The target is the Veg protein.

Target sequence: MATVQTLDKIRVSLERHIGKKILLKANKGRKQIITKEGILEKVYPSVFVIKLDDESNGYPRVSYSYSDLLTSNVKLQVFRDQDKLQIS

Starting nanobody, numbered sequentially along the chain: EVQLQASGGGLVQAGGSLRLSCAASRSISSIIRTGWYRQAPGKQRELVASIFSSGSTLYPDSVKGRFAISRDNAENTVYLQMNSLKPEDTAVYYCNTLDVDFDDFWGQGTQVTVSS

In silico complex, binder last:
């Protein structure tokens, strides 16, 4: 069901929002869910990178695939100063 | 289920101030973001302030420096202090919360009218 075109649309959509505040909800498996604040830092061909606001462990970054967004294993809400955008 | 009650609206002259309150009916320990939105007649609803569980805040340029959002966790209440009000701030103001499951809850609106 997930095609290269579908994943590429997700990537292109995220590229517009690099540098913006985000809320992240991710499934860590076995029904463990994490919810974190961060910044959409980078978008690469196969993954995107979130810089987490949690500074307890130094400079925490996590990456996810675009299929993680398509399957809702990861949900992302993007915020900017002048309006809101939601990417699920 | 969380119910939200927004209050504090009213009629105020330009240059004046109002403080809006958004009180939650139950504990808000699972809330990761609270936002204030407004909608003027004939316009789309717009975000005017966000406060995140970290304490971080965001504002659009149209209200930055004039509006301040704050949170009182002991009272399960979020406030919007609106200063230097302008007629273009006239709108129905809504509060919204987002919980850790990314479920949105909306309060009923409170009318703010700013006369010239």
């Amino acid at each position: 069901m997930a095609t290269v075109q579908t994943l590429d649309k997700i990537r292109v959509s995220l590229e517009r929002h690099i540098g913006k505040k985000i809320l992240l909800k991710a499934n860590k498996g076995r029904k463990q869910i994490i919810t974190k604040e961060g910044i959409l830092e980078k978008v690469y061909p196969s993954v995107f990178v979130i810089k987490l606001d949690d500074e307890s462990n130094g400079y925490p970054r996590v990456s996810y695939s675009y299929s993680d967004l398509l399957t809702s294993n990861v949900k992302l809400q993007v915020f900017r100063d002048q309006d809101k955008l939601q990417i699920s | 289920e969380v119910q939200l009650q927004a209050s504090g609206g009213g009629l105020v002259q330009a240059g004046g101030s109002l403080r809006l309150s958004c009180a939650a009916s139950r504990s808000i320990s699972s809330i990761i973001r609270t936002g204030w939105y407004r909608q003027a007649p004939g316009k789309q609803r717009e975000l005017v302030a966000s406060i995140f569980s970290s304490g971080s805040t965001l504002y659009p340029d149209s209200v930055k420096g004039r509006f301040a959002i704050s949170r009182d966790n002991a009272e399960n209440t979020v406030y919007l202090q609106m200063n230097s009000l302008k007629p273009e701030d006239t709108a129905v103001y809504y509060c919204n919360t987002l919980d850790v499951d990314f479920d949105d809850f909306w309060g009923q609106g409170t009318q703010v009218t700013v006369s010239s």

All structures and effects of sequence changes described here are inferred from computer predictions rather than measured.

## Design 1

How does I32V/F102R, in CDR1 and CDR3, compare with the starting nanobody?

Prediction: It ranks lower and has no reliable pose. In the starting binder, Ile32 touches target Leu23 and Thr35, while Phe102 lies against target Leu23, Leu24, Lys25, Lys75 and Gln77. Arginine may be unwelcome near those lysines, though the smaller valine could also contribute.

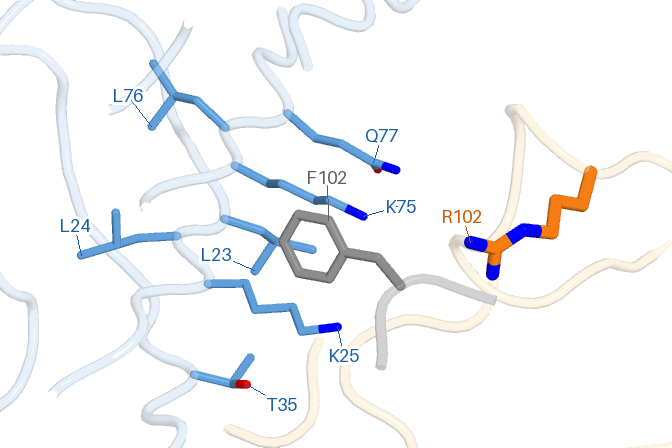
F102R overlaid on the earlier pose near target Leu23, Lys25 and Lys75, with the old side chain gray, the new one orange and target residues blue. In every panel, a dashed line is a polar contact in that particular model; the discussion ignores those that don't recur across predictions.

## Design 2

What does L98I/F102L, both in CDR3, do to the starting nanobody?

Prediction: The pair is predicted to be beneficial, making this the current lead. Binder Leu98 touches target Gln77, whereas Ile98 meets the hydrophobic Leu23 and Phe79. Leu102 keeps phenylalanine's partners except target Leu24 and adds a backbone hydrogen bond to Gln77. Binder Asp101 also gains a salt bridge with target Lys25. Better nonpolar packing may help, but neither replacement is tested alone.

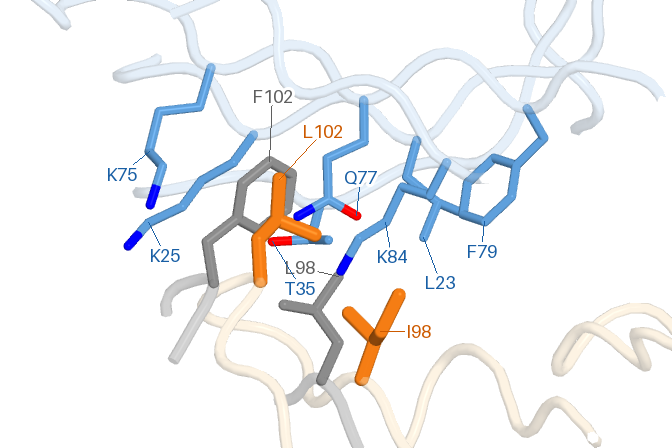
L98I/F102L with target Leu23, Lys25, Gln77 and Phe79.

## Design 3

How does the current lead respond to F52L in CDR2?

Prediction: It is predicted to bind much more weakly, so Phe52 stays. That ring rests against target Lys21, Leu23, Glu37 and Phe79, and with leucine no convincing complex forms. This single replacement suggests that hydrophobicity is not enough and that the site needs a broad, flat ring.

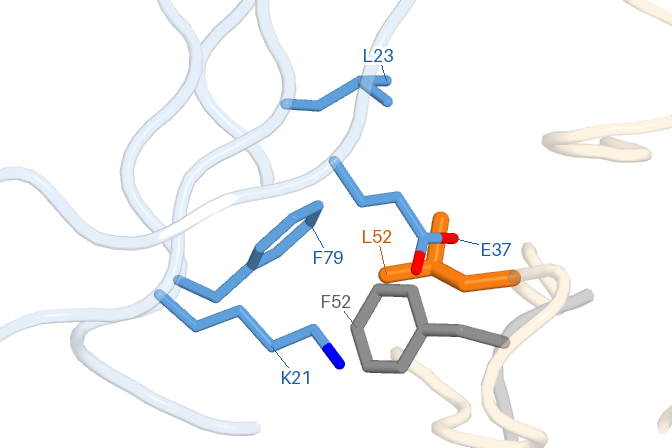
F52L with target Lys21, Leu23, Glu37 and Phe79.

## Design 4

What follows from the CDR2 replacements S56D/L58E?

Prediction: The calculation strongly disfavors them and finds no dependable pose. In the current lead, Ser56 grazes target Lys21, Glu37 and Asp53, and Leu58 leans on Lys21. New negative charges could be repelled by the target's acids, and glutamate gives up leucine's nonpolar surface.

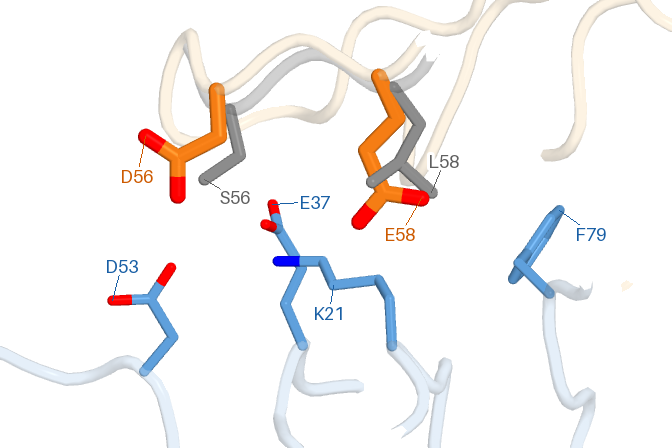
S56D/L58E overlaid on the earlier pose beside target Lys21, Glu37 and Asp53.

## Design 5

Where does S56K/D101H, in CDR2 and CDR3, rank?

Prediction: It ranks far below the current lead, with its placement uncertain. Histidine removes the negative charge behind binder Asp101's salt bridge to target Lys25. Lysine at binder position 56 might complement target Glu37 and Asp53, but it could equally crowd the site or repel target Lys21.

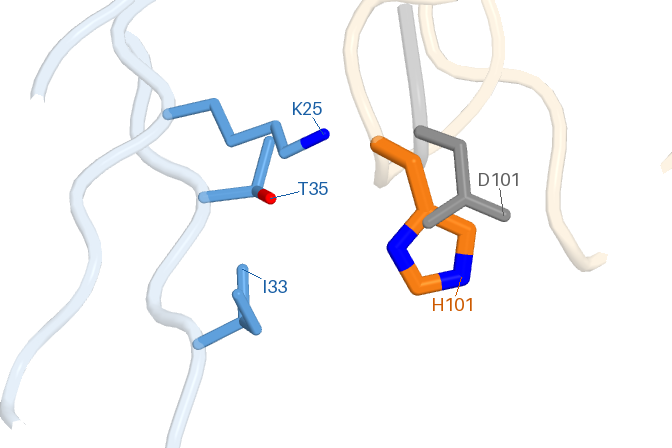
D101H with target Lys25, Ile33 and Thr35.

## Design 6

What is the effect of S53G/L102I, in CDR2 and CDR3?

Prediction: The pair is predicted to be severely damaging, and the binder no longer docks convincingly. Its Ser53 hydrogen-bonds to target Glu37 through both backbone and side chain, and glycine may loosen this loop. Isoleucine branches closer to the backbone than Leu102 does, so it may fit poorly against target Leu23, Lys25, Lys75 and Gln77.

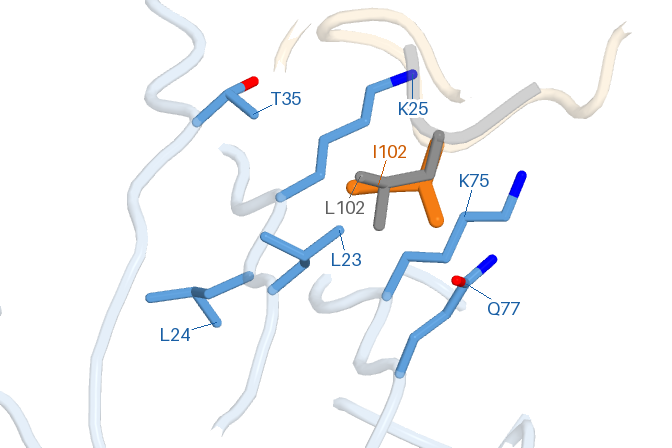
L102I with target Leu23, Lys25, Lys75 and Gln77.

## Design 7

How does D104E in CDR3 fare?

Prediction: This design is predicted to bind more tightly and becomes the current lead. Binder Asp104 has no consistent partner, but Glu104 forms a salt bridge with target Lys84. The extra methylene probably brings the same charge within reach. Binder Leu47 and Pro60 also pick up contacts with target Asp83 and Asp81, respectively, while Leu102 loses its backbone hydrogen bond.

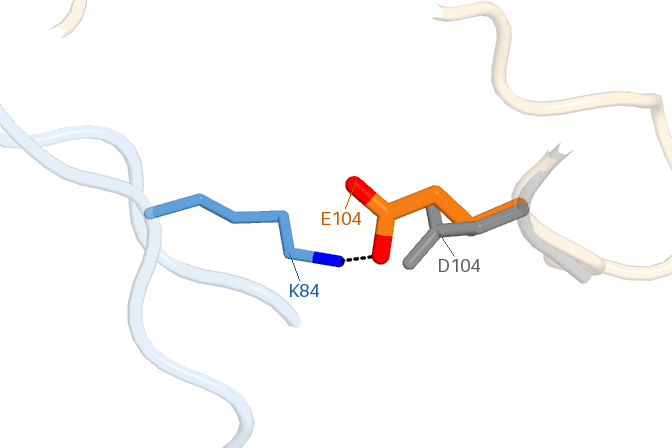
D104E with target Lys84.

## Design 8

What happens with F52I/V100P, in CDR2 and CDR3?

Prediction: The design ranks far lower, and no trustworthy pose emerges. Isoleucine, like leucine earlier, lacks the ring that binder Phe52 sets against target Leu23 and Phe79. Binder Val100 makes a backbone hydrogen bond to target Thr35, which proline could disturb because it is rigid and has no amide hydrogen.

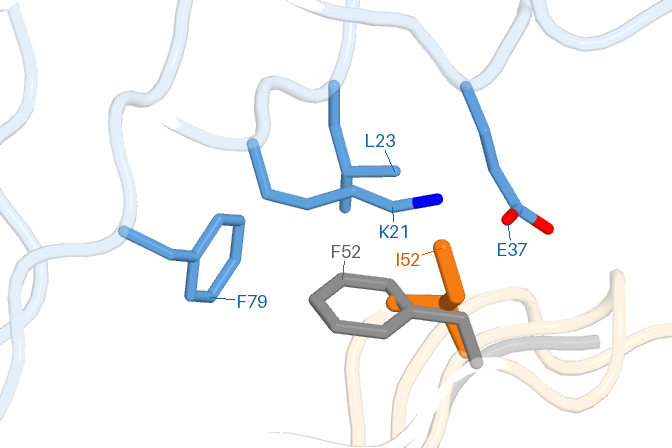
F52I overlaid on the earlier pose among target Lys21, Leu23, Glu37 and Phe79.

## Design 9

How does the calculation judge S50E/I98V, in CDR2 and CDR3?

Prediction: It strongly disfavors the pair, leaving the binding mode unresolved. In the current lead, Ser50 only brushes target Phe79, while Ile98 contacts both Leu23 and Phe79. Glutamate would put a larger, charged group beside this hydrophobic patch, and valine would cover less of it.

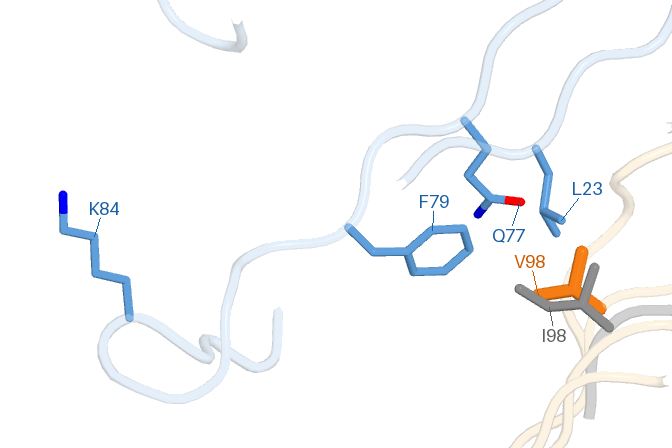
I98V with target Leu23, Gln77, Phe79 and Lys84.

## Design 10

What does S50R/L102I, in the same two loops, bring?

Prediction: These replacements are predicted to be highly deleterious, with no credible complex. Arginine may be too large for binder Ser50's place beside target Phe79. Ile102 appears in another poorly ranked design, but its effect is again inseparable from its partner's.

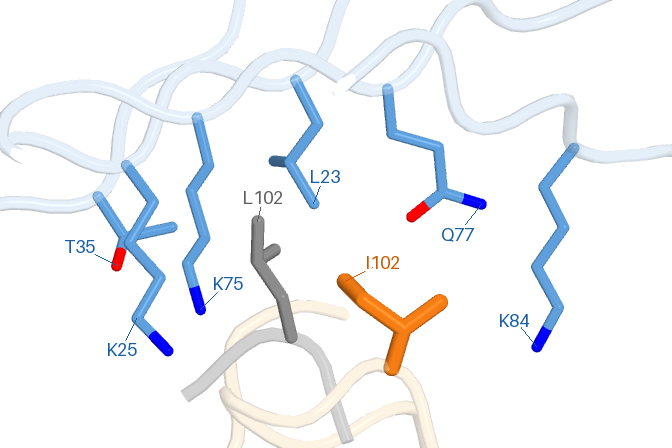
L102I with target Leu23, Lys25, Lys75 and Gln77.

## Design 11

How do the CDR2 replacements S50L/S56F affect the current lead?

Prediction: Much weaker binding is expected, and the pose is uncertain. Both binder serines make only glancing contact, Ser50 with target Phe79 and Ser56 with Lys21, Glu37 and Asp53. Charged and hydrophobic replacements at both sites have now appeared in poorly ranked pairs, which hints at limited room.

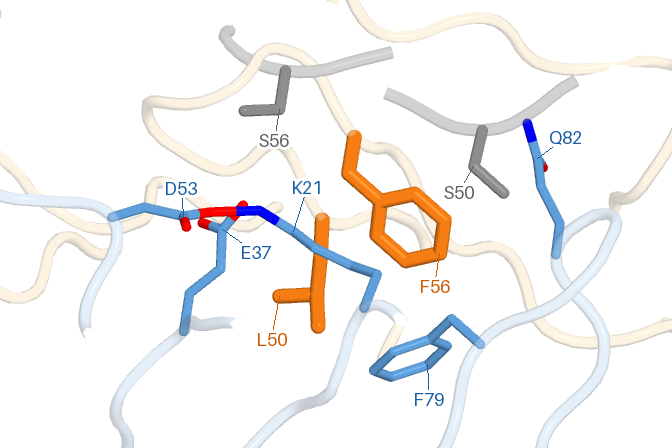
S50L/S56F with target Lys21, Glu37, Asp53 and Phe79.

## Design 12

Where does S54T/L102Q, in CDR2 and CDR3, leave the binder?

Prediction: It ranks far lower and finds no settled position. Binder Ser54 hydrogen-bonds to target Glu37 and Asp53, and threonine's added methyl could distort that geometry. Glutamine at binder position 102 puts a polar group where leucine covers target Leu23 and its neighbors.

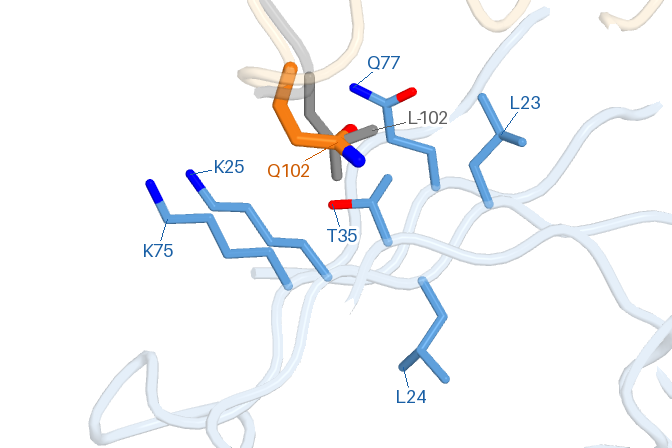
L102Q overlaid on the earlier pose near target Leu23, Lys25, Lys75 and Gln77.

## Design 13

What results from I98L/L102F, which restores two starting CDR3 residues?

Prediction: The reversal is disfavored and is not kept. Binder Phe102 regains target Leu24, but Leu98 trades the hydrophobic Leu23 and Phe79 for Gln77. Binder Ser54 also loses its hydrogen bond to target Asp53. The ranking agrees with Design 2, now with Glu104 present.

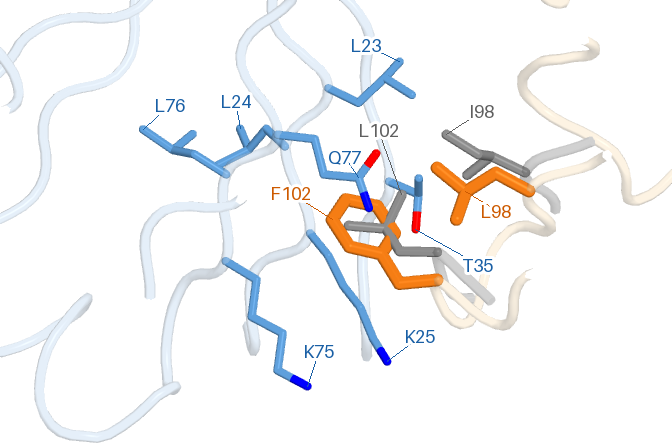
I98L/L102F with target Leu23, Leu24, Lys25 and Gln77.

## Design 14

How does R33F/L102F, in CDR1 and CDR3, compare with the current lead?

Prediction: It is predicted to be advantageous and takes over as the current lead. Binder Phe33 keeps arginine's contact with target Phe79 and adds Lys84, perhaps helped by removing a positive charge near that lysine. Phe102 extends leucine's contacts to target Leu24 and Leu76. In the binder's framework, Tyr37 and Glu46 gain hydrogen bonds to target Lys84 and Gln82, respectively, although Ile98 loses target Leu23. Phe102 thus appears in both higher- and lower-ranked pairs, so its own contribution is unclear.

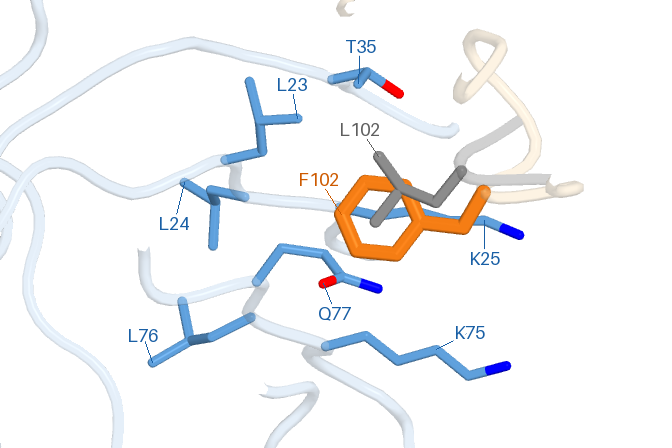
L102F with target Leu23, Leu24, Lys25, Leu76 and Gln77.

## Design 15

What is the outcome of I32K/S53A, in CDR1 and CDR2?

Prediction: The calculation favors this design, which becomes the current lead. Binder Lys32 touches target Leu23 and Thr35 as isoleucine does, presumably through its hydrocarbon stem. Ala53 swaps serine's side-chain hydrogen bond to target Glu37 for a backbone one, so the hydroxyl seems dispensable. Binder Phe102 now also reaches target Thr35, but these small shifts do not clearly explain the gain.

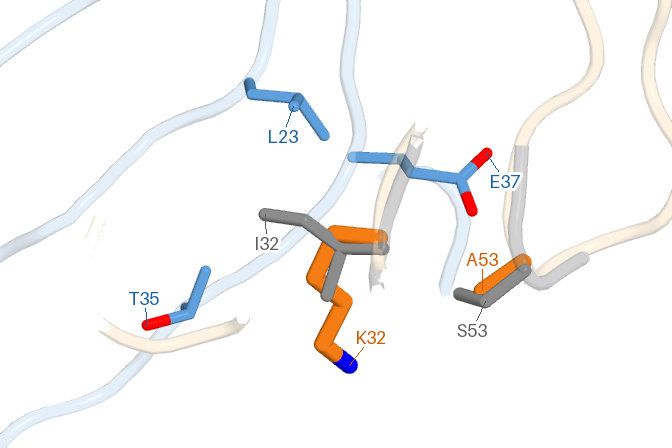
I32K/S53A with target Leu23, Thr35 and Glu37.

## Design 16

What do the CDR1 and CDR2 replacements F33S/F52H do?

Prediction: They are predicted to be very damaging, and the model cannot place the binder reliably. Both phenylalanines in the current lead touch target Phe79. Serine removes one ring, and histidine makes the other smaller and more polar, probably leaving the hydrophobic patch poorly covered.

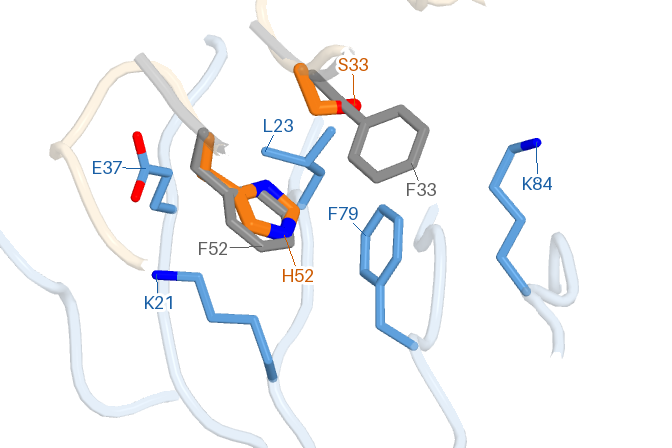
F33S/F52H overlaid on the earlier pose near target Leu23, Phe79 and Lys84.

## The overall result

Design 15 is the best overall. It carries I32K/R33F/S53A/L98I/D104E, with position 102 back at phenylalanine, and ranks far above the starting nanobody with a confidently modelled interface.

Final sequence: EVQLQASGGGLVQAGGSLRLSCAASRSISSIKFTGWYRQAPGKQRELVASIFASGSTLYPDSVKGRFAISRDNAENTVYLQMNSLKPEDTAVYYCNTIDVDFDEFWGQGTQVTVSS

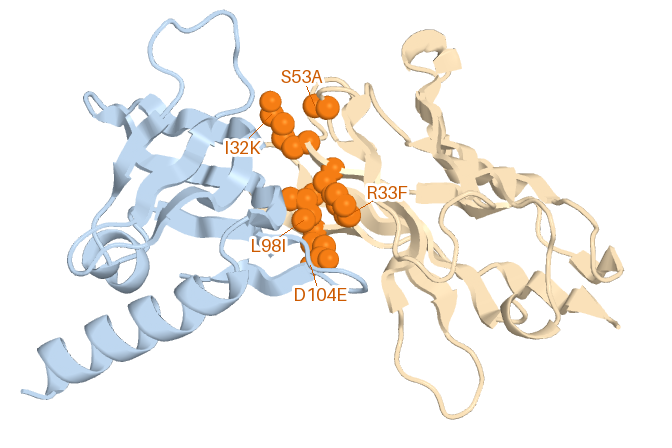
The final complex, with the target pale blue, the binder pale orange and side chains that differ from the start as orange spheres.

## What this target wants from a binder

The predictions favor nonpolar cover for the target's strand surface around Leu23 and Phe79. Binder Phe52 has the clearest support, since even leucine alone is strongly disfavored. The best design adds Phe33 and Ile98, and higher-ranked designs carry phenylalanine or leucine at position 102, against target Leu23, Lys25, Lys75 and Gln77.

Around this core, the predictions favor well-placed polar partners. Binder Glu104 reaches target Lys84 where aspartate does not. Ser54 and the Ala53 backbone hydrogen-bond to target Glu37, and the backbones of Val100 and Asp101 engage target Thr35 and Lys25. Framework Tyr37, Glu46 and Leu47 extend the interface across target Gln82, Asp83 and Lys84.

At binder position 52, the calculations argue against giving up phenylalanine. They also caution against enlarging Ser50 or Ser56, and against Gly53, Thr54, Glu58, Val98, Pro100, His101, Ser33, or arginine, glutamine or isoleucine at 102. Those cautions come from paired replacements, so each is less certain on its own.